# Refining a nanobody against lysozyme

The target is lysozyme: MPPGELRMGDLGLDLIRHFEGFESEAYQDSVGVWTIGYGHTSNVRSGMVVTDGEAAQLLRGDVRDSAVAVQRRVEVPMLQQEFDALVSWTFNLGQGNLKASTLLKELNAGEHGKVPNEMRRWTRAGGEILDGLVRRRNSEANLWATGELKFDA

The starting nanobody, numbered sequentially along its chain: QVQLQESGGGLVQAGGSLRLSCAASGRTVILRNAAWFRQTPGKEREFVAAIVGPFGDTLYADSVKGRLTISRGNAKNTVSLQMNVLKPDDTAVYYCAAFRNENFLELLYWGQGTQVTVSS

Structure prediction before any mutation:
Amino acid sequence: MPPGELRMGDLGLDLIRHFEGFESEAYQDSVGVWTIGYGHTSNVRSGMVVTDGEAAQLLRGDVRDSAVAVQRRVEVPMLQQEFDALVSWTFNLGQGNLKASTLLKELNAGEHGKVPNEMRRWTRAGGEILDGLVRRRNSEANLWATGELKFDA
Amino acid sequence: QVQLQESGGGLVQAGGSLRLSCAASGRTVILRNAAWFRQTPGKEREFVAAIVGPFGDTLYADSVKGRLTISRGNAKNTVSLQMNVLKPDDTAVYYCAAFRNENFLELLYWGQGTQVTVSS
Repeated sequence: MPPGELRMGDLGLDLIRHFEGFESEAYQDSVGVWTIGYGHTSNVRSGMVVTDGEAAQLLRGDVRDSAVAVQRRVEVPMLQQEFDALVSWTFNLGQGNLKASTLLKELNAGEHGKVPNEMRRWTRAGGEILDGLVRRRNSEANLWATGELKFDA
Repeated sequence: QVQLQESGGGLVQAGGSLRLSCAASGRTVILRNAAWFRQTPGKEREFVAAIVGPFGDTLYADSVKGRLTISRGNAKNTVSLQMNVLKPDDTAVYYCAAFRNENFLELLYWGQGTQVTVSS
């Protein structure tokens, strides 16, 4: 399917929800930014409360820019599961990293089979491999390859 | 602006234990992404341990595995470092750090540090 016809599906959103965690009450993150739900920061103020369903709707809106970035930069047909996985990856790592990635170059060359391993390369922060990022990349790579969500312990 | 304050340092004999704590300013803070570093005179700060994300995934330097344990405190704005079987080589100033995003450690916010001294 052409990327411009794809929209983020429930499997992609469920993957993000798994790794972002849920907070029903507004809080400040480690650097003082007001945050709620699954990492939502726009128009959040002290005392706000959301249900899990409201937080899920905020998340659907929050991933839109990442979905648009994938639609615009991928030049080859994709499966829905591939789109969902890559939008999740892009949401976590940023559009700049998508643009600069070997992943995108290989995908646009028609090398869909190489994408899972390219996703798994993005597990470091400050030069250290973080186990949580390894698990997140593995879930994204598995969704791409199989269409199923699998979460390692 | 979030500020971090370490506590719990001191003098301890080799083989002993200490528990360090780090508190972020403000009760509305959830300190999900935090790390401990240490520094001896004349050396660069050395990574010790981190706790990351909503599920509390942990990472340890090889030199401290099995002896030191990072955990979240009872209050959501705190993290702790339990230090067991301490060695003279563990003598250092211990710094708490917080960061915004588990993918990028370039936005570290540091505490003032707490001295740990392990005597033989």

All structures and binding effects here are predicted by computation rather than measured.

## 1. L105D

Problem: How does L105D, in the binder's CDR3, compare with the starting design, our initial reference?

Solution: Predicted affinity is lower. L105 rests against target loop residues A125 and G126, whereas aspartate finds no lasting partner. A short, charged side chain probably suits this uncharged patch poorly.

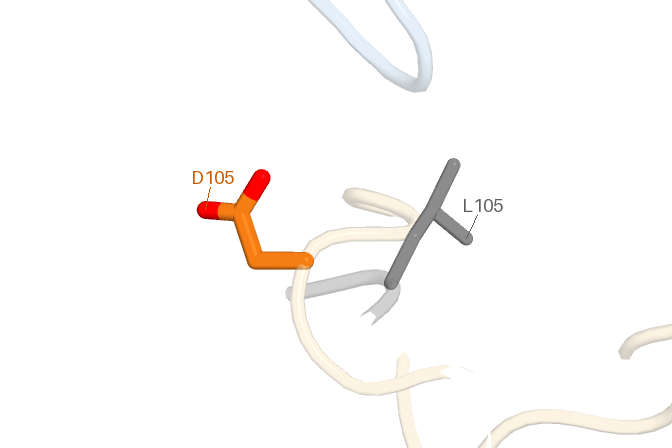
L105D, with the old binder overlaid on the new pose; old side chains are gray, new ones orange, and target residues, when near enough to draw, blue. Only one of the repeated predictions is pictured each time, with dashes for its possible hydrogen bonds; the discussion ignores those that don't recur across predictions.

## 2. P54L/D57Q

Problem: What does P54L/D57Q do in CDR2?

Solution: It is predicted to weaken binding. Leucine keeps proline's contact with target G21 but loses E20. Glutamine hydrogen-bonds to the target backbone at D131 and G132, yet gives up aspartate's salt bridge to target R135. That charge pair may matter, though neither substitution is tested alone.

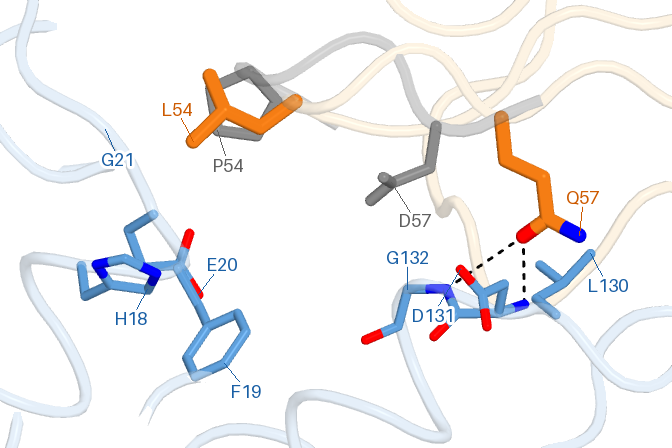
P54L/D57Q near target E20, G21, L130, D131 and G132.

## 3. E102R/E106D

Problem: How does the CDR3 candidate E102R/E106D fare?

Solution: The calculation strongly disfavors it. Arginine removes a like-charge pairing with target E20 and reaches target F91, while neither acid at binder position 106 engages steadily. Binder N103 loses a hydrogen bond to the backbone of target N92. Relieving repulsion is apparently not enough here.

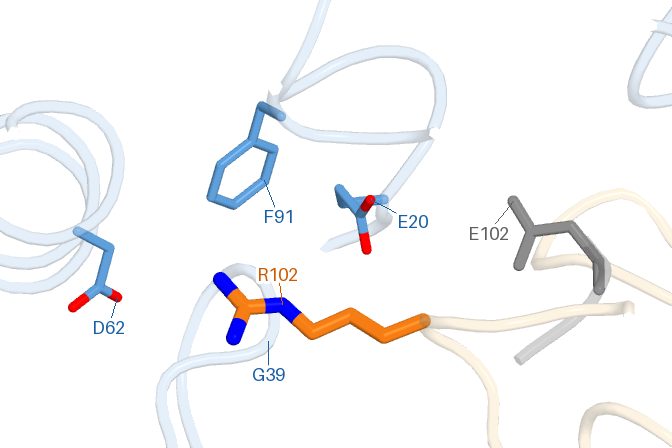
E102R near target E20, D62 and F91, with the old binder overlaid on the new pose.

## 4. I30N/R100H

Problem: What follows from I30N/R100H, spanning CDR1 and CDR3?

Solution: Predicted affinity is much lower, and the binder cannot be placed reliably. In the reference, I30 lies against target E23 and Y27, and R100 forms a salt bridge with target D29. Disturbing either could be responsible.

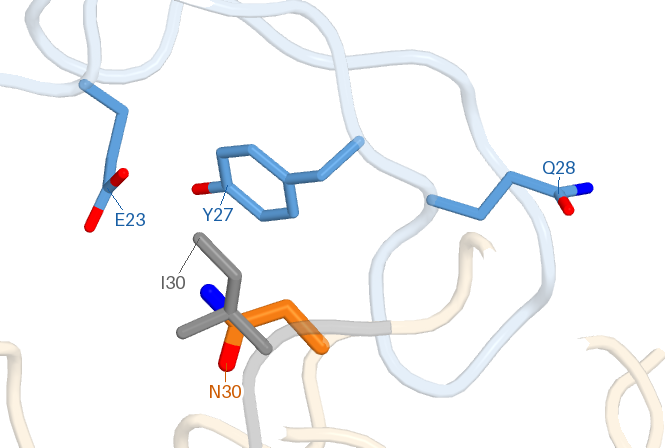
I30N with target E23, Y27 and Q28.

## 5. F104P

Problem: Does F104P in CDR3 alter predicted binding?

Solution: It is essentially unchanged, so the reference stays. F104 only grazes target L93, N97 and A125, and proline makes no persistent contact. The ring seems to contribute little in this setting.

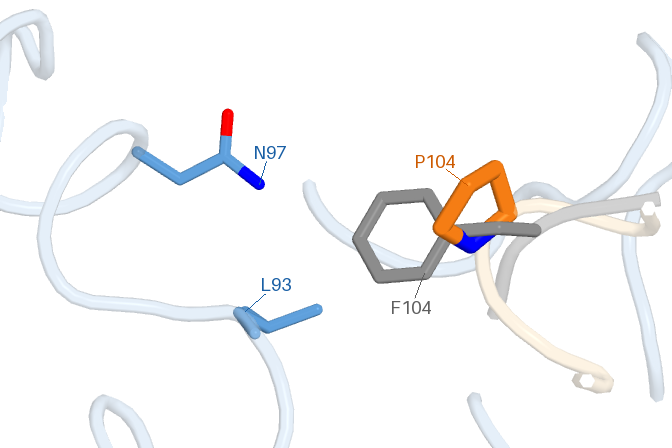
F104P beside target L93 and N97.

## 6. V52I/E102Y

Problem: What is the effect of V52I/E102Y, in CDR2 and CDR3?

Solution: It is predicted to strengthen binding and becomes the reference. Isoleucine reaches target L130, where valine had no steady partner. Tyrosine replaces an acid near target E20, nestles against target A125, L130 and L133, and forms a backbone hydrogen bond with target G126. Binder F104 also settles onto target A125 and G126. Covering this hydrophobic patch plausibly helps, but the credit belongs to the pair.

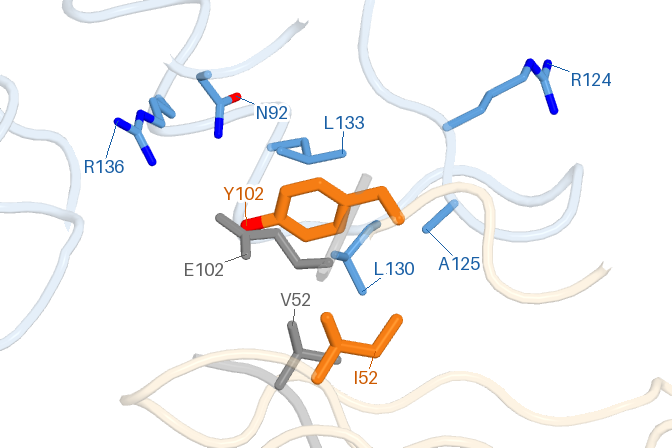
V52I/E102Y among target N92, A125, L130 and L133.

## 7. F104P

Problem: How does F104P fare in this new reference?

Solution: The predicted effect is strongly negative. F104 now sits against target A125 and G126, and proline merely brushes G126. The substitution probably costs more than before because the ring now has packing to lose.

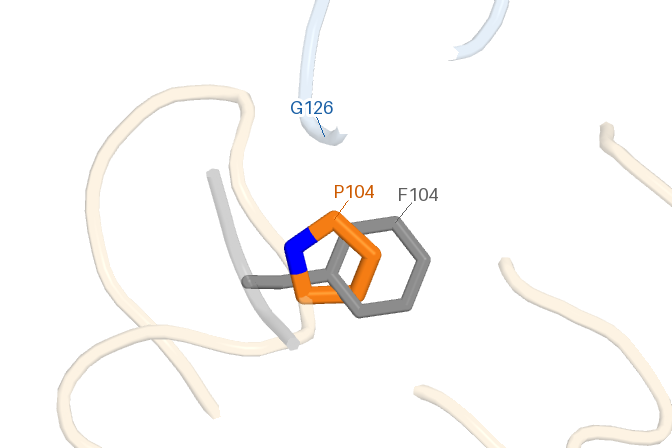
F104P by target G126, with the old binder overlaid on the new pose.

## 8. R32G

Problem: What happens with R32G in CDR1?

Solution: Predicted affinity falls sharply. R32 makes a salt bridge with target E23, a hydrogen bond to target Y27 and a backbone hydrogen bond to target S30. Glycine keeps none of these, suggesting that the long, positive side chain anchors the loop.

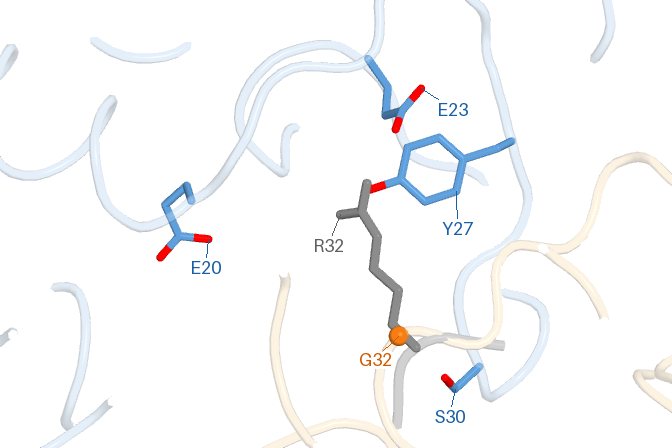
R32G with target E20, E23, Y27 and S30.

## 9. N101G

Problem: What happens with N101G in CDR3?

Solution: The calculation favors it, and it is carried forward. Neither residue touches the target steadily, so contacts do not explain the gain. Glycine may let the loop bend with less strain.

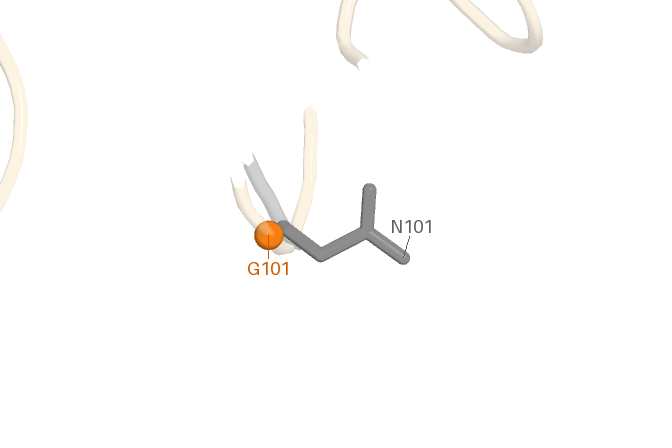
N101G, with no target residue near enough to draw.

## 10. L107P

Problem: How does CDR3 respond to L107P?

Solution: Predicted affinity is higher, making this candidate the reference. Position 107 has no stable target contact before or after. Binder D57 gains a hydrogen bond to the backbone of target G132, while binder R100 loses its salt bridge to target D29 and binder Y102 its backbone bond to target G126. These mixed changes offer no clear explanation; proline may stiffen a useful loop shape.

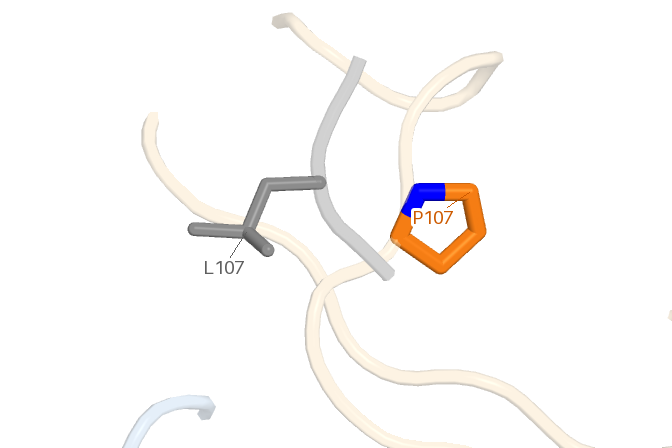
L107P, with the old binder overlaid on the new pose.

## 11. I30M/L59N

Problem: What does I30M/L59N bring to CDR1 and CDR2?

Solution: The predicted effect is negative. M30 retains target E23, Y27 and Q28 as partners, and N59 retains target E128 and L130. However, binder framework residue K76 loses its salt bridge to target E23, and binder D57 slips off target L130. Polar asparagine may also suit L130 less well, though its share is unknown.

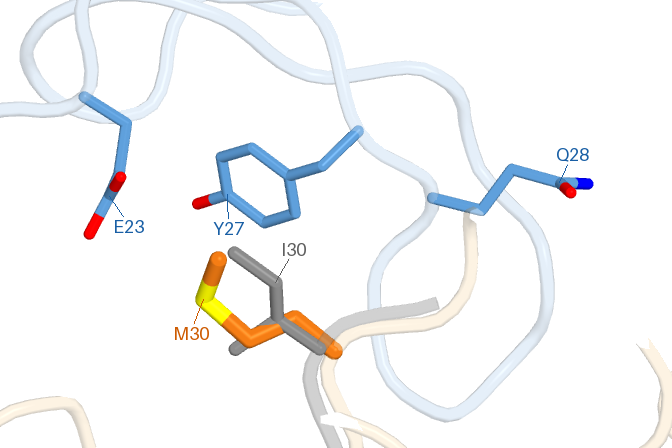
I30M beside target E23, Y27 and Q28.

## 12. L31R

Problem: Where does L31R, in CDR1, leave predicted affinity?

Solution: It is far lower. Leucine leans on target S30, while arginine finds no regular partner. Binder T28 loses its hold on target Q28 and W34, and binder V29 pairs with the Q28 backbone instead, suggesting that the loop shifts along the target strand.

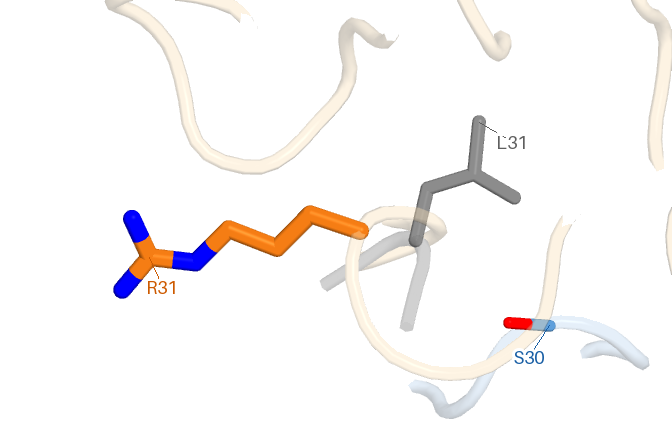
L31R next to target S30.

## 13. T28H/Y102W

Problem: How does T28H/Y102W, in CDR1 and CDR3, compare with the reference?

Solution: It is predicted to weaken binding. Histidine keeps the backbone pairing with target Q28 but loses threonine's additional hydrogen bond to it. Tryptophan still covers target A125, L130 and L133, without the hydrogen bond that tyrosine makes to target N92. Either missing hydroxyl could explain the decline.

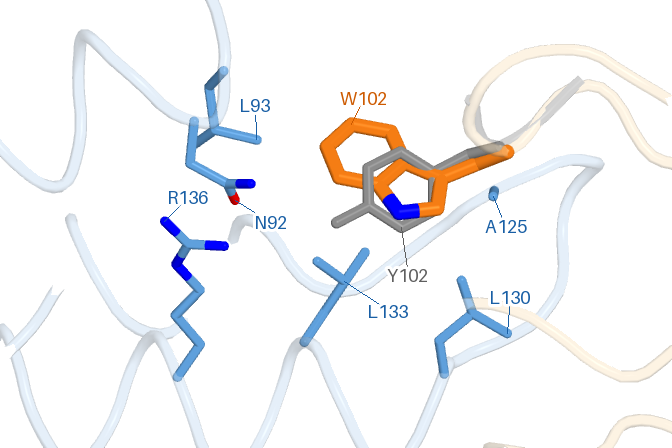
Y102W among target N92, A125, L130 and L133.

## 14. Y109L

Problem: What does the calculation make of Y109L in CDR3?

Solution: The predicted effect is neutral, and tyrosine is retained. Both side chains touch target V31, so nonpolar contact seems sufficient without an aromatic ring.

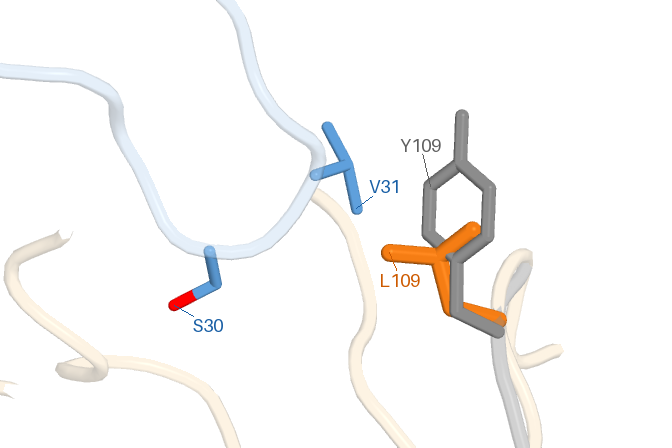
Y109L near target S30 and V31.

## 15. R100K

Problem: What comes of R100K in CDR3?

Solution: Predicted affinity stays about level, and the reference stands. R100 no longer pairs with target D29, and lysine's long, flexible chain reproduces its contact with target V31, which probably explains the tolerance.

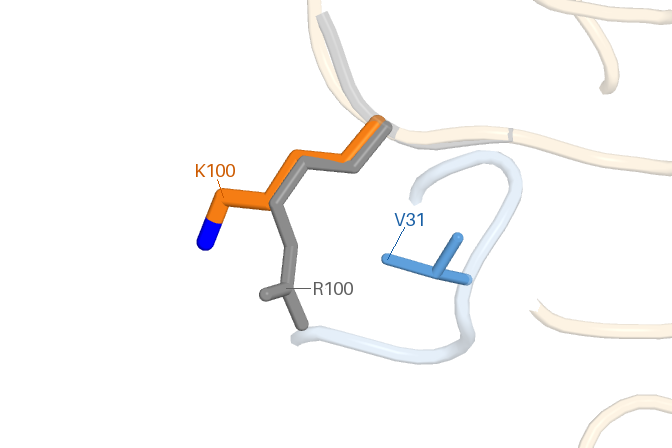
R100K beside target V31.

## 16. D57L/L59M

Problem: How does the CDR2 candidate D57L/L59M perform?

Solution: It is heavily disfavored by the calculation. M59 preserves contact with target E128 and L130. L57 lies along target L130, D131 and G132 but loses the salt bridge to target R135 and the hydrogen bond to G132. Binder Y102 also loses its bond to target N92. As in candidate 2, removing the acid is a likely but unisolated cause.

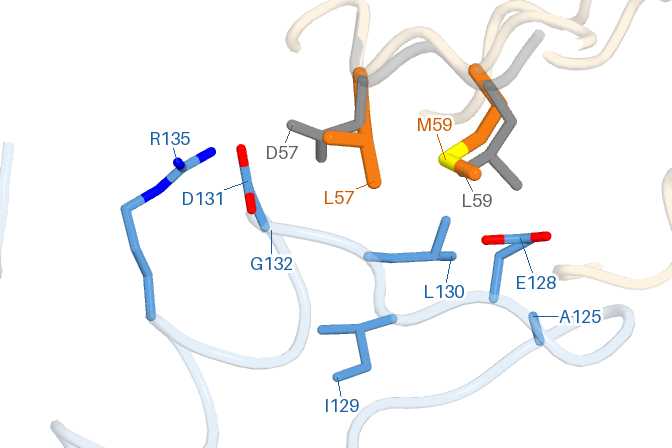
D57L/L59M with target E128, L130, G132 and R135.

## 17. V29Y/L105T

Problem: What results from V29Y/L105T, in CDR1 and CDR3?

Solution: Binding is predicted to weaken greatly, and no dependable binding arrangement emerges. In the reference, V29 only skims target Q28 and D29, and L105 hardly meets target G126. Such light contacts do not explain the drop, although tyrosine might crowd the target strand.

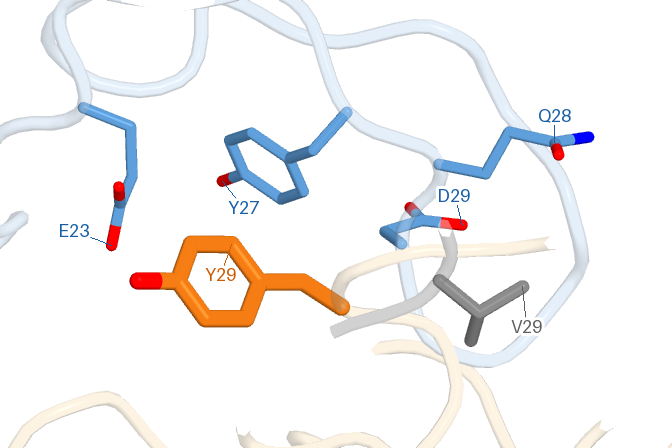
V29Y overlaid on the earlier design's pose, near target Y27, Q28 and D29.

## 18. T28A/N33L

Problem: What does T28A/N33L do in CDR1?

Solution: The predicted effect is large and negative, leaving the binder's placement uncertain. In the reference, T28 engages target Q28 and W34, and the N33 backbone hydrogen-bonds to target S30. Alanine lacks threonine's hydroxyl and leucine might reshape the loop, but their effects cannot be separated.

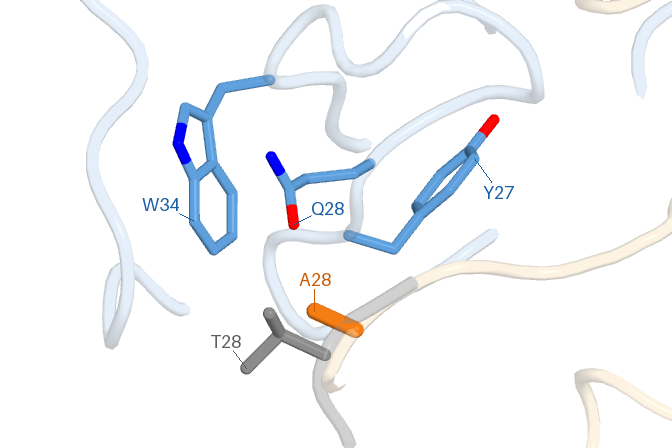
T28A with target Y27, Q28 and W34.

## What this target wants from a binder

The best design carries V52I/N101G/E102Y/L107P, with a confidently modelled interface and much higher predicted affinity than the start.

Its sequence: QVQLQESGGGLVQAGGSLRLSCAASGRTVILRNAAWFRQTPGKEREFVAAIIGPFGDTLYADSVKGRLTISRGNAKNTVSLQMNVLKPDDTAVYYCAAFRGYNFLEPLYWGQGTQVTVSS

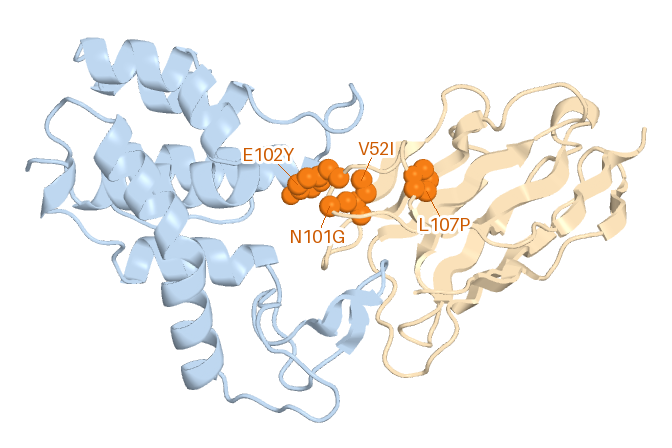
The final complex, with the target pale blue, the binder pale orange and the substituted side chains as orange spheres.

In CDR1, the predictions favor keeping the fit along the target strand: a small hydroxyl-bearing T28 at target Q28 and W34, hydrophobic I30 and L31 at target Y27 and S30, and positive R32 opposite target E23.

Around target A125, L130 and L133, they favor nonpolar and aromatic cover from binder I52, L59, Y102 and F104. Polar links border that patch, with acidic binder D57 facing target R135 and binder Y102 hydrogen-bonding to target N92. Glycine at binder position 101 and proline at 107 are also favored, perhaps through loop shape, while positions 100 and 109 accept lysine and leucine, respectively, against target V31.

The predictions argue against putting charge on the binder's nonpolar contacts, as in L31R and L105D, removing R32 or a well-packed F104, and combinations that sacrifice the acid of D57 or the hydroxyls of T28 and Y102.